User: What surface does this nanobody cover on the PH domain of bovine Ras GTPase-activating protein 1?

Target: NIVKKGYLLKKGKGKRWKNLYFILEGSDAQLIYFESEKRATKPKGLIDLSVCSVYVVHDSLFGRPNCFQIVVQHFSEEHYIFYFAGETPEQAEDWMKGLQAFCN

Starting nanobody: QVQLQESGGGLVQAGGSLRLSCAASGFTVSELYMGWYRQAPGKEREFVAAIFVDGDTVYADSVKGRFTISRDNAKNTVYLQMNSLKPEDTAVYYCAAAWESDDADRYYWGQGTQVTVSS

This is the structural model for those sequences.
């Protein structure tokens, strides 16, 4: 079932931020993302939230407010981190709350 | 093959200074994002300082003006010079290297070095 959907900024390589379309699927605890809503039949990527944690990111790291991260926990010294930003504090908070409900 | 070894931690009085080192092997420090993070007991790991490939540096507001990140390419080592230390700087300090991508950044972490600042 779809718990939440909409656009959110996602950090790419370097200093780029992309406005991508996200679907939070509750049954499998997945965050699936697409290039746009119109192209939501070809996923760009998928994050398994059951092995993730969600944290606020301090503004100073990227010089941008309303940032948060999803940290994928591997059972080693390696961690994979996805970075996101809301256009407003409220958007970022709503997304974080929705995502945190599915994280272990 | 990839290794990060932190050193230089210890016990120091407030107002004092410490220099942390992060010796890297298996990659070249000048070719990656390198950063320092810290984690106090009962708190989340937080960003402290980073040096980007192009040499730009960024700092958390709480340490700006007191801490300086630098790298020595000949020794393949990154440093954190910590001056005017405060008790709230007490934490385990971790060195991190990050391989950036369009999806996720892959972070590799050292084991950490304890910094304890007494009042």

Expert: It covers a strand edge around target H79 to Y83, a basic stretch from K10 to R16, and a loop bearing L61. Numbering runs sequentially along each chain, without an antibody scheme. Every structure and binding outcome here is computed, not measured. Each candidate is compared with the template, the best design so far.

User: Binder A104 in CDR3 rests against target Y80 and F82. Is the A104→F candidate a stronger binder?

Expert: No, it is predicted to be far weaker. No reliable pose emerges, so the cause is unclear.

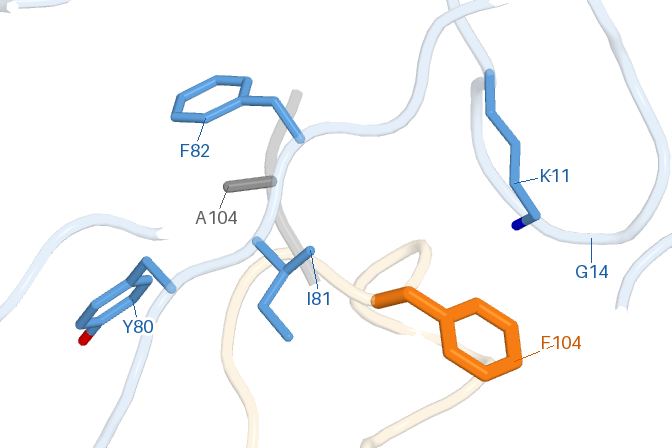
A104→F overlaid on the template's pose, with the old side chain gray, the new one orange, and target residues including Y80 and F82 blue. Throughout, dashed lines are the polar contacts of just the one model drawn; only those that persist from model to model count as bonds in the text.

User: Binder S101 shares a backbone hydrogen bond with target K13. What is the expected effect of S101→D?

Expert: It is expected to diminish binding. Placement is uncertain, but nearby lysines apparently do not guarantee that an acid helps.

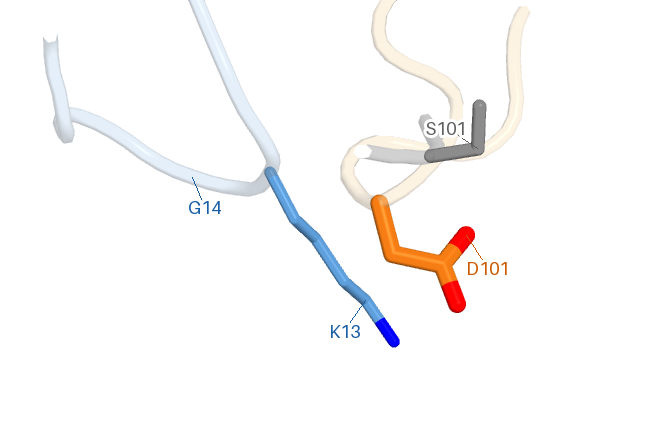
S101→D overlaid on the template's pose, beside target K13 and G14.

User: Binder Y33 grazes target L61, while A104 meets target Y80 and F82. Would you expect Y33→F + A104→G to destabilise the complex?

Expert: No, it is likely stabilised, and this becomes the template. F33 packs against L61, while G104 makes only glancing contacts. Binder E100 gains packing on target K13, though S101 and D103 each lose a hydrogen bond. Better hydrophobic contact may contribute, but this pair cannot separate the mutations.

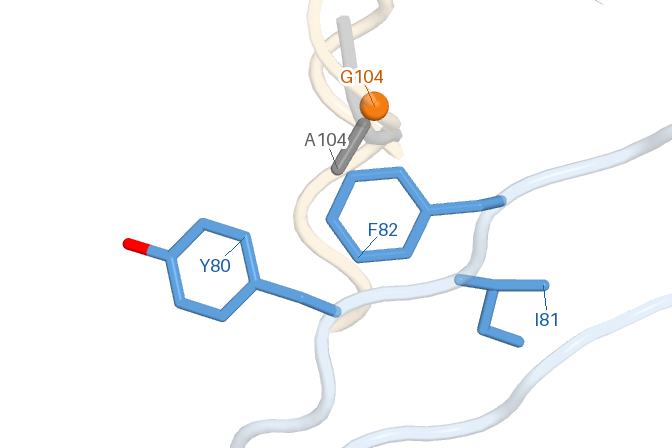
A104→G beside target Y80, I81 and F82.

User: Binder F52 brushes target L61, D54 pairs with target K15, and Y108 lies against target E77 and E78. Does F52→L + D54→Y + Y108→N bind more strongly?

Expert: No, far more weakly in the prediction, with no dependable pose. Losing a salt bridge and aromatic packing could both matter.

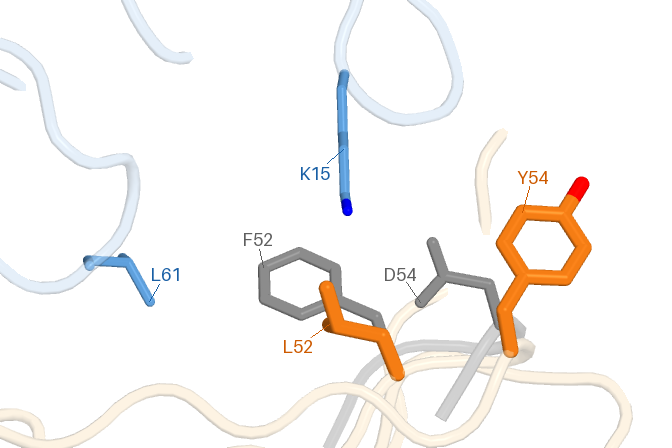
D54→Y and F52→L overlaid on the template's pose, near target K15 and L61.

User: Binder L32 has no steady contact, V58 touches target L61, and G104 skims target K10, I81 and F82. What should L32→W + V58→T + G104→P do?

Expert: Predicted binding falls sharply, and the pose is unresolved. Proline might distort CDR3, although the other mutations are also suspects.

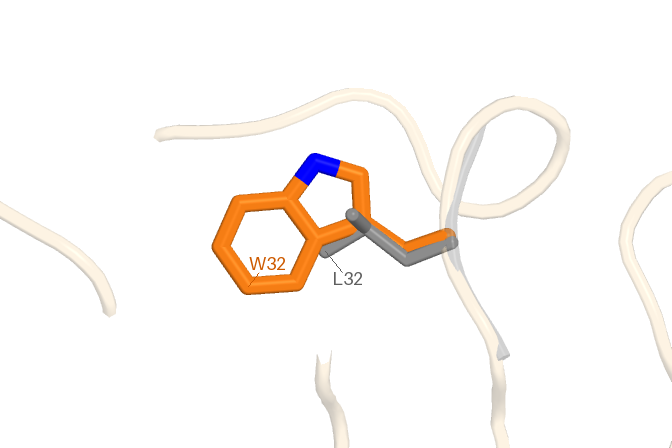
L32→W overlaid on the template's pose, with no target residue close enough to draw.

User: Binder F33 sits against target L61. Would F33→L destabilise the complex?

Expert: Yes, it is likely destabilised. L33 keeps no steady target contact, suggesting that leucine lacks the ring's reach.

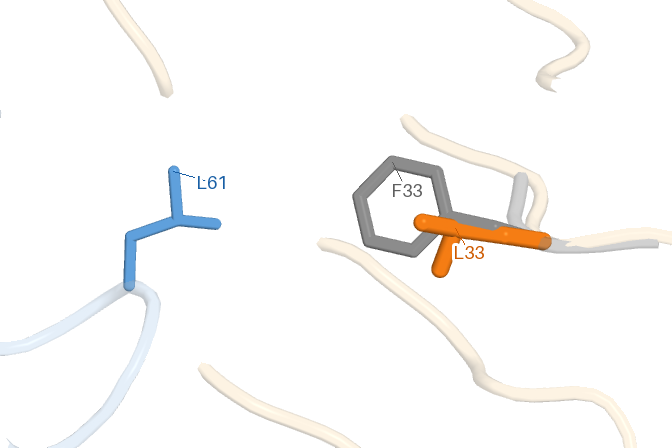
F33→L beside target L61.

User: Binder D105 forms a salt bridge with target K11 and a backbone hydrogen bond with I81. Is D105→W stronger?

Expert: Yes, it is predicted stronger and becomes the template. W105 keeps the backbone bond, packs against target K11, F62 and Y83, and hydrogen-bonds to the G12 backbone. Binder E100 trades its K11 salt bridge for a bond to the target G14 backbone, and binder F47 gains contact with target H58. Burying the broad indole plausibly outweighs the lost charge pairs.

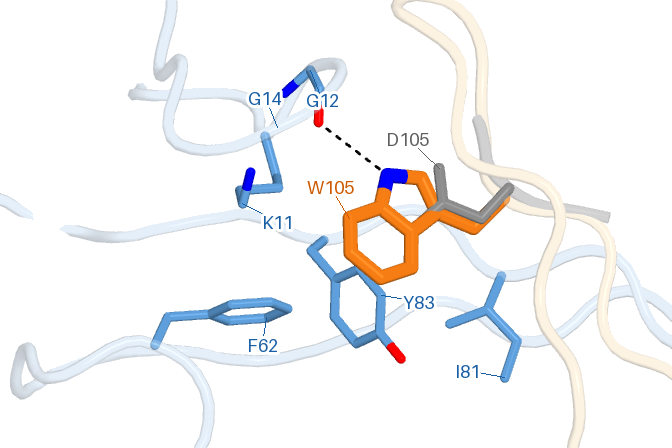
D105→W among target K11, G12, F62, I81 and Y83.

User: Binder Y107 bonds to the target H79 backbone, packs against I81 and Y83, and hydrogen-bonds to Y83. What is expected of Y107→L?

Expert: Greatly diminished binding is expected, without a trustworthy pose. Leucine may cover this patch less well than a flat ring.

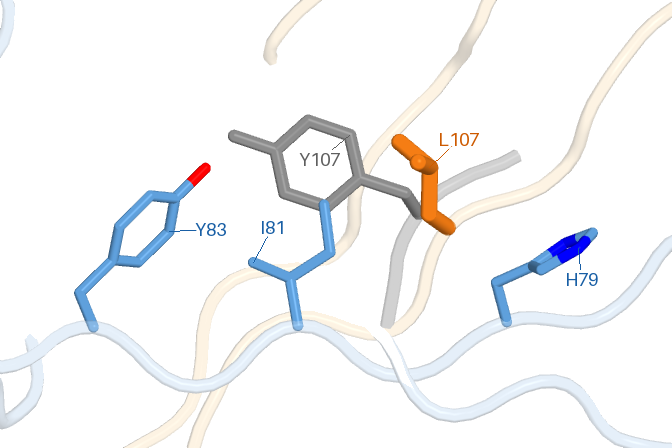
Y107→L beside target H79, I81 and Y83.

User: Binder G104 skims target K10, I81 and F82, and Y108 contacts target E78. Would G104→Y + Y108→K destabilise the complex?

Expert: No, stability likely stays about the same, and the template is unchanged. Y104 packs against target Y80 and F82, so a ring can fit here, and K108 forms a salt bridge with target E77. Losses elsewhere, including W105's packing on target K11, may offset these gains.

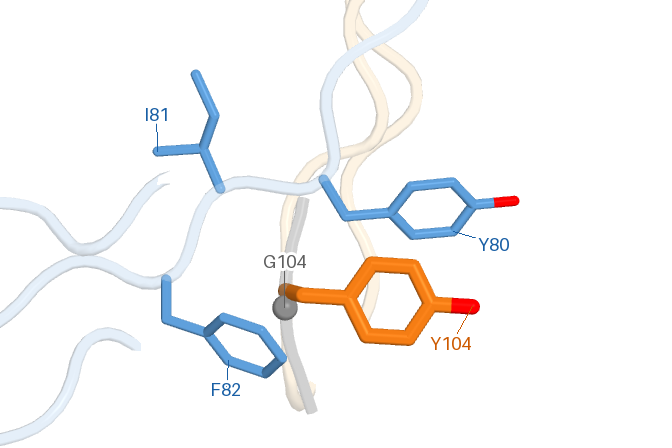
G104→Y beside target Y80, I81 and F82.

User: Binder Y59 has a backbone hydrogen bond to target S60, and S101 brushes target K11 to K13. Binder D102 bonds with target K10, K13, R16 and K18. Is Y59→R + S101→N + D102→N stronger?

Expert: No, it is modelled as far weaker. R59 retains the S60 bond and N101 bonds to target Y80, but N102 holds no steady contact. Removing the charge that pairs with R16 and K18 is a plausible cause, though not isolated.

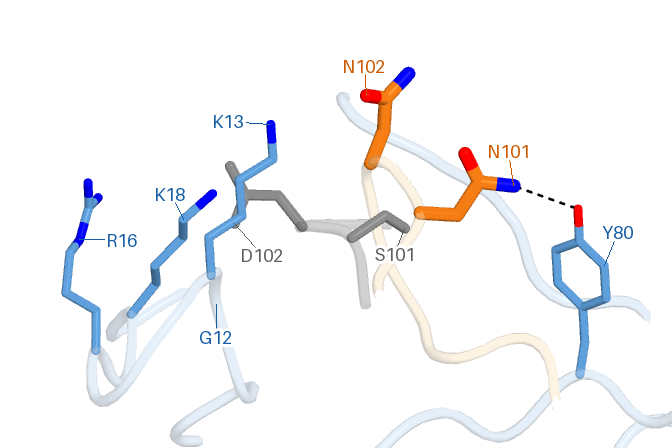
D102→N and S101→N near target K13, R16, K18 and Y80.

User: Binder F33 still contacts target L61. What is the expected effect of F33→Y?

Expert: Binding is expected to drop greatly. The tyrosine still meets L61, but binder F47 and W105 lose their packing on target H58 and K11, respectively. The added hydroxyl may shift how the nanobody sits.

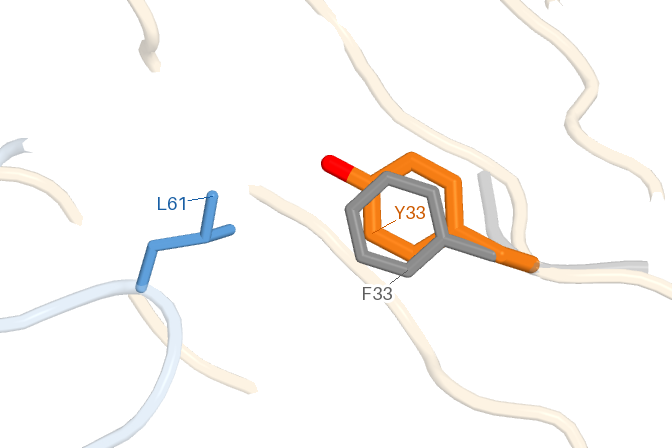
F33→Y beside target L61.

User: Binder Y107 engages target H79, I81 and Y83. Would Y107→F destabilise the complex?

Expert: Yes, likely by a lot, and no convincing pose emerges. Losing the hydrogen bond to Y83 may matter in this particular template.

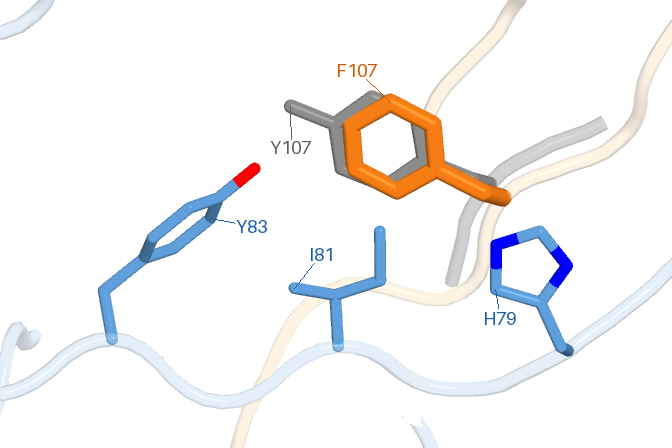
Y107→F beside target H79, I81 and Y83.

User: Binder F52 grazes target L61 and F62. D54 brushes target K15, with which D56 forms a salt bridge. Is F52→I + D54→N + D56→N stronger?

Expert: No, the prediction is far weaker, with uncertain placement. Neutralising both CDR2 acids may remove attraction to K15, though the lost ring could contribute.

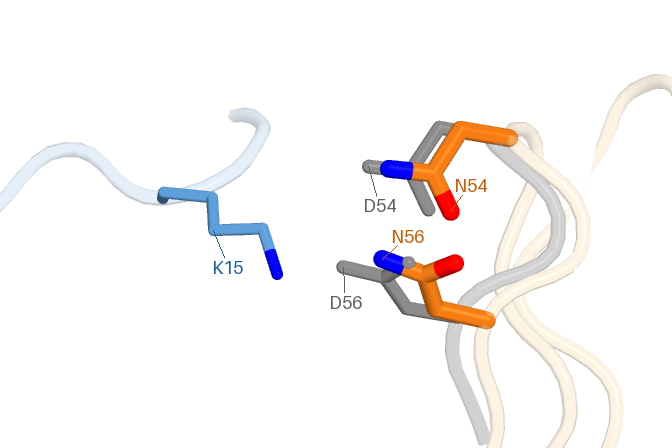
D56→N and D54→N overlaid on the template's pose, near target K15.

User: Binder F52 skims that same loop, D103 lightly touches target K10, Y33 and F82, and R106 pairs with target E78 and rests on Y80. What should F52→I + D103→N + R106→Q do?

Expert: It is expected to diminish binding greatly. Without a reliable pose, lost charge complementarity is only a possible explanation.

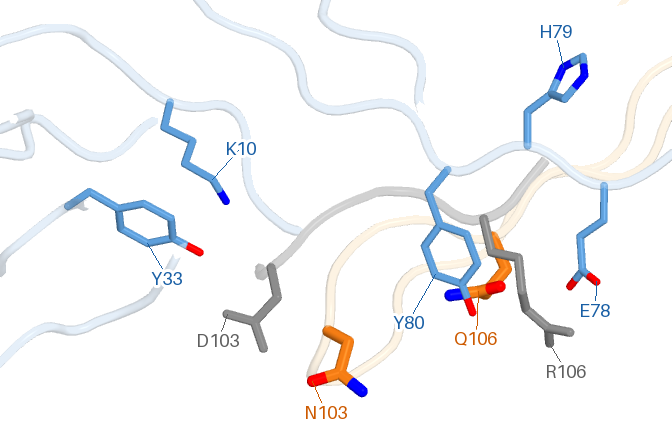
R106→Q and D103→N overlaid on the template's pose, near target K10, Y33, E78 and Y80.

User: Binder Y108 leans on target E78. Would Y108→K alone destabilise the complex?

Expert: Yes, severe destabilisation is predicted, with no settled pose. Since this lysine is tolerated alongside G104→Y, that tyrosine appears to compensate.

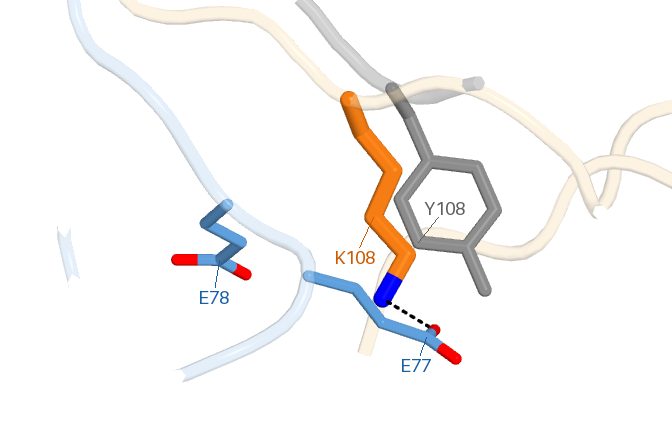
Y108→K beside target E77 and E78.

User: Binder V58 contacts target L61, G104 skims target K10, I81 and F82, and Y107 engages target H79, I81 and Y83. Is V58→T + G104→A + Y107→F stronger?

Expert: Yes, it is predicted stronger and becomes the template. T58 only brushes target S60 and L61, while A104 packs against target Y80 and F82. F107 keeps the backbone bond and lies against H79, I81 and Y83. Because Y107→F alone fares badly, its effect seems to depend on its companions, and no single mutation earns the credit.

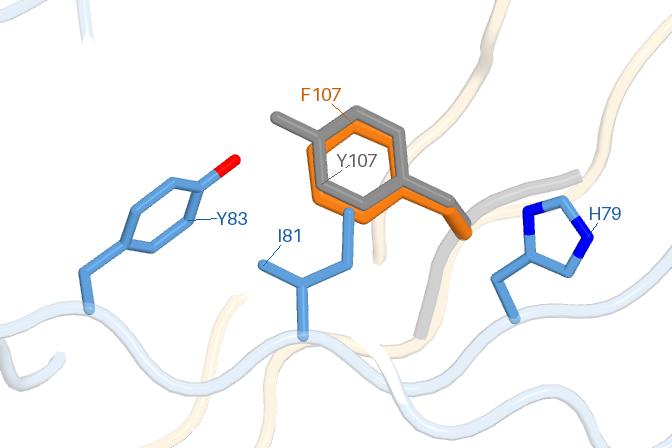
Y107→F beside target H79, I81 and Y83.

User: Binder D54 now pairs with target K15, and F107 covers target H79, I81 and Y83. What is expected of D54→E + F107→L?

Expert: Much weaker binding is expected, with the pose unresolved. This fits a preference for a ring at 107, although the longer acid may also hurt.

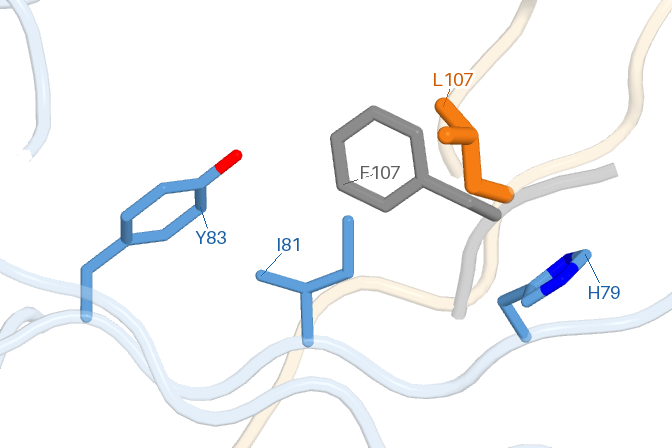
F107→L beside target H79, I81 and Y83.

User: Which candidate ranks highest overall?

Expert: The one carrying Y33→F + V58→T + D105→W + Y107→F: QVQLQESGGGLVQAGGSLRLSCAASGFTVSELFMGWYRQAPGKEREFVAAIFVDGDTTYADSVKGRFTISRDNAKNTVYLQMNSLKPEDTAVYYCAAAWESDDAWRFYWGQGTQVTVSS

It is predicted to bind far better than the start, with a confidently modelled interface.

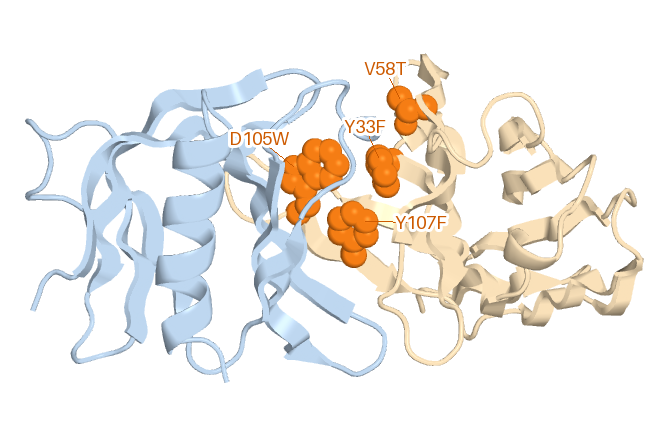
The whole final complex, with the target pale blue, the binder pale orange, and side chains differing from the start as orange spheres.

User: What does this target want from a binder?

Expert: The predictions favor a CDR3 that pairs its backbone with target H79 and I81, with tryptophan at binder 105 and aromatic rings at 107 to 109. Alanine suits 104, though the choice there, like tyrosine versus phenylalanine at 107, depends on context. Binder F33, F47 and F52 supply hydrophobic packing around target L61. Acids suit the basic stretch, with binder D54 and D56 facing target K15, and D102 facing target R16 and K18.

The predictions disfavor leucine or tyrosine at binder 33, aspartate at 101, leucine at 107, and lysine at 108 on its own. Neutralising the acids at 54, 56, 102 or 103 also looks unfavorable, although that evidence comes only from combined mutations.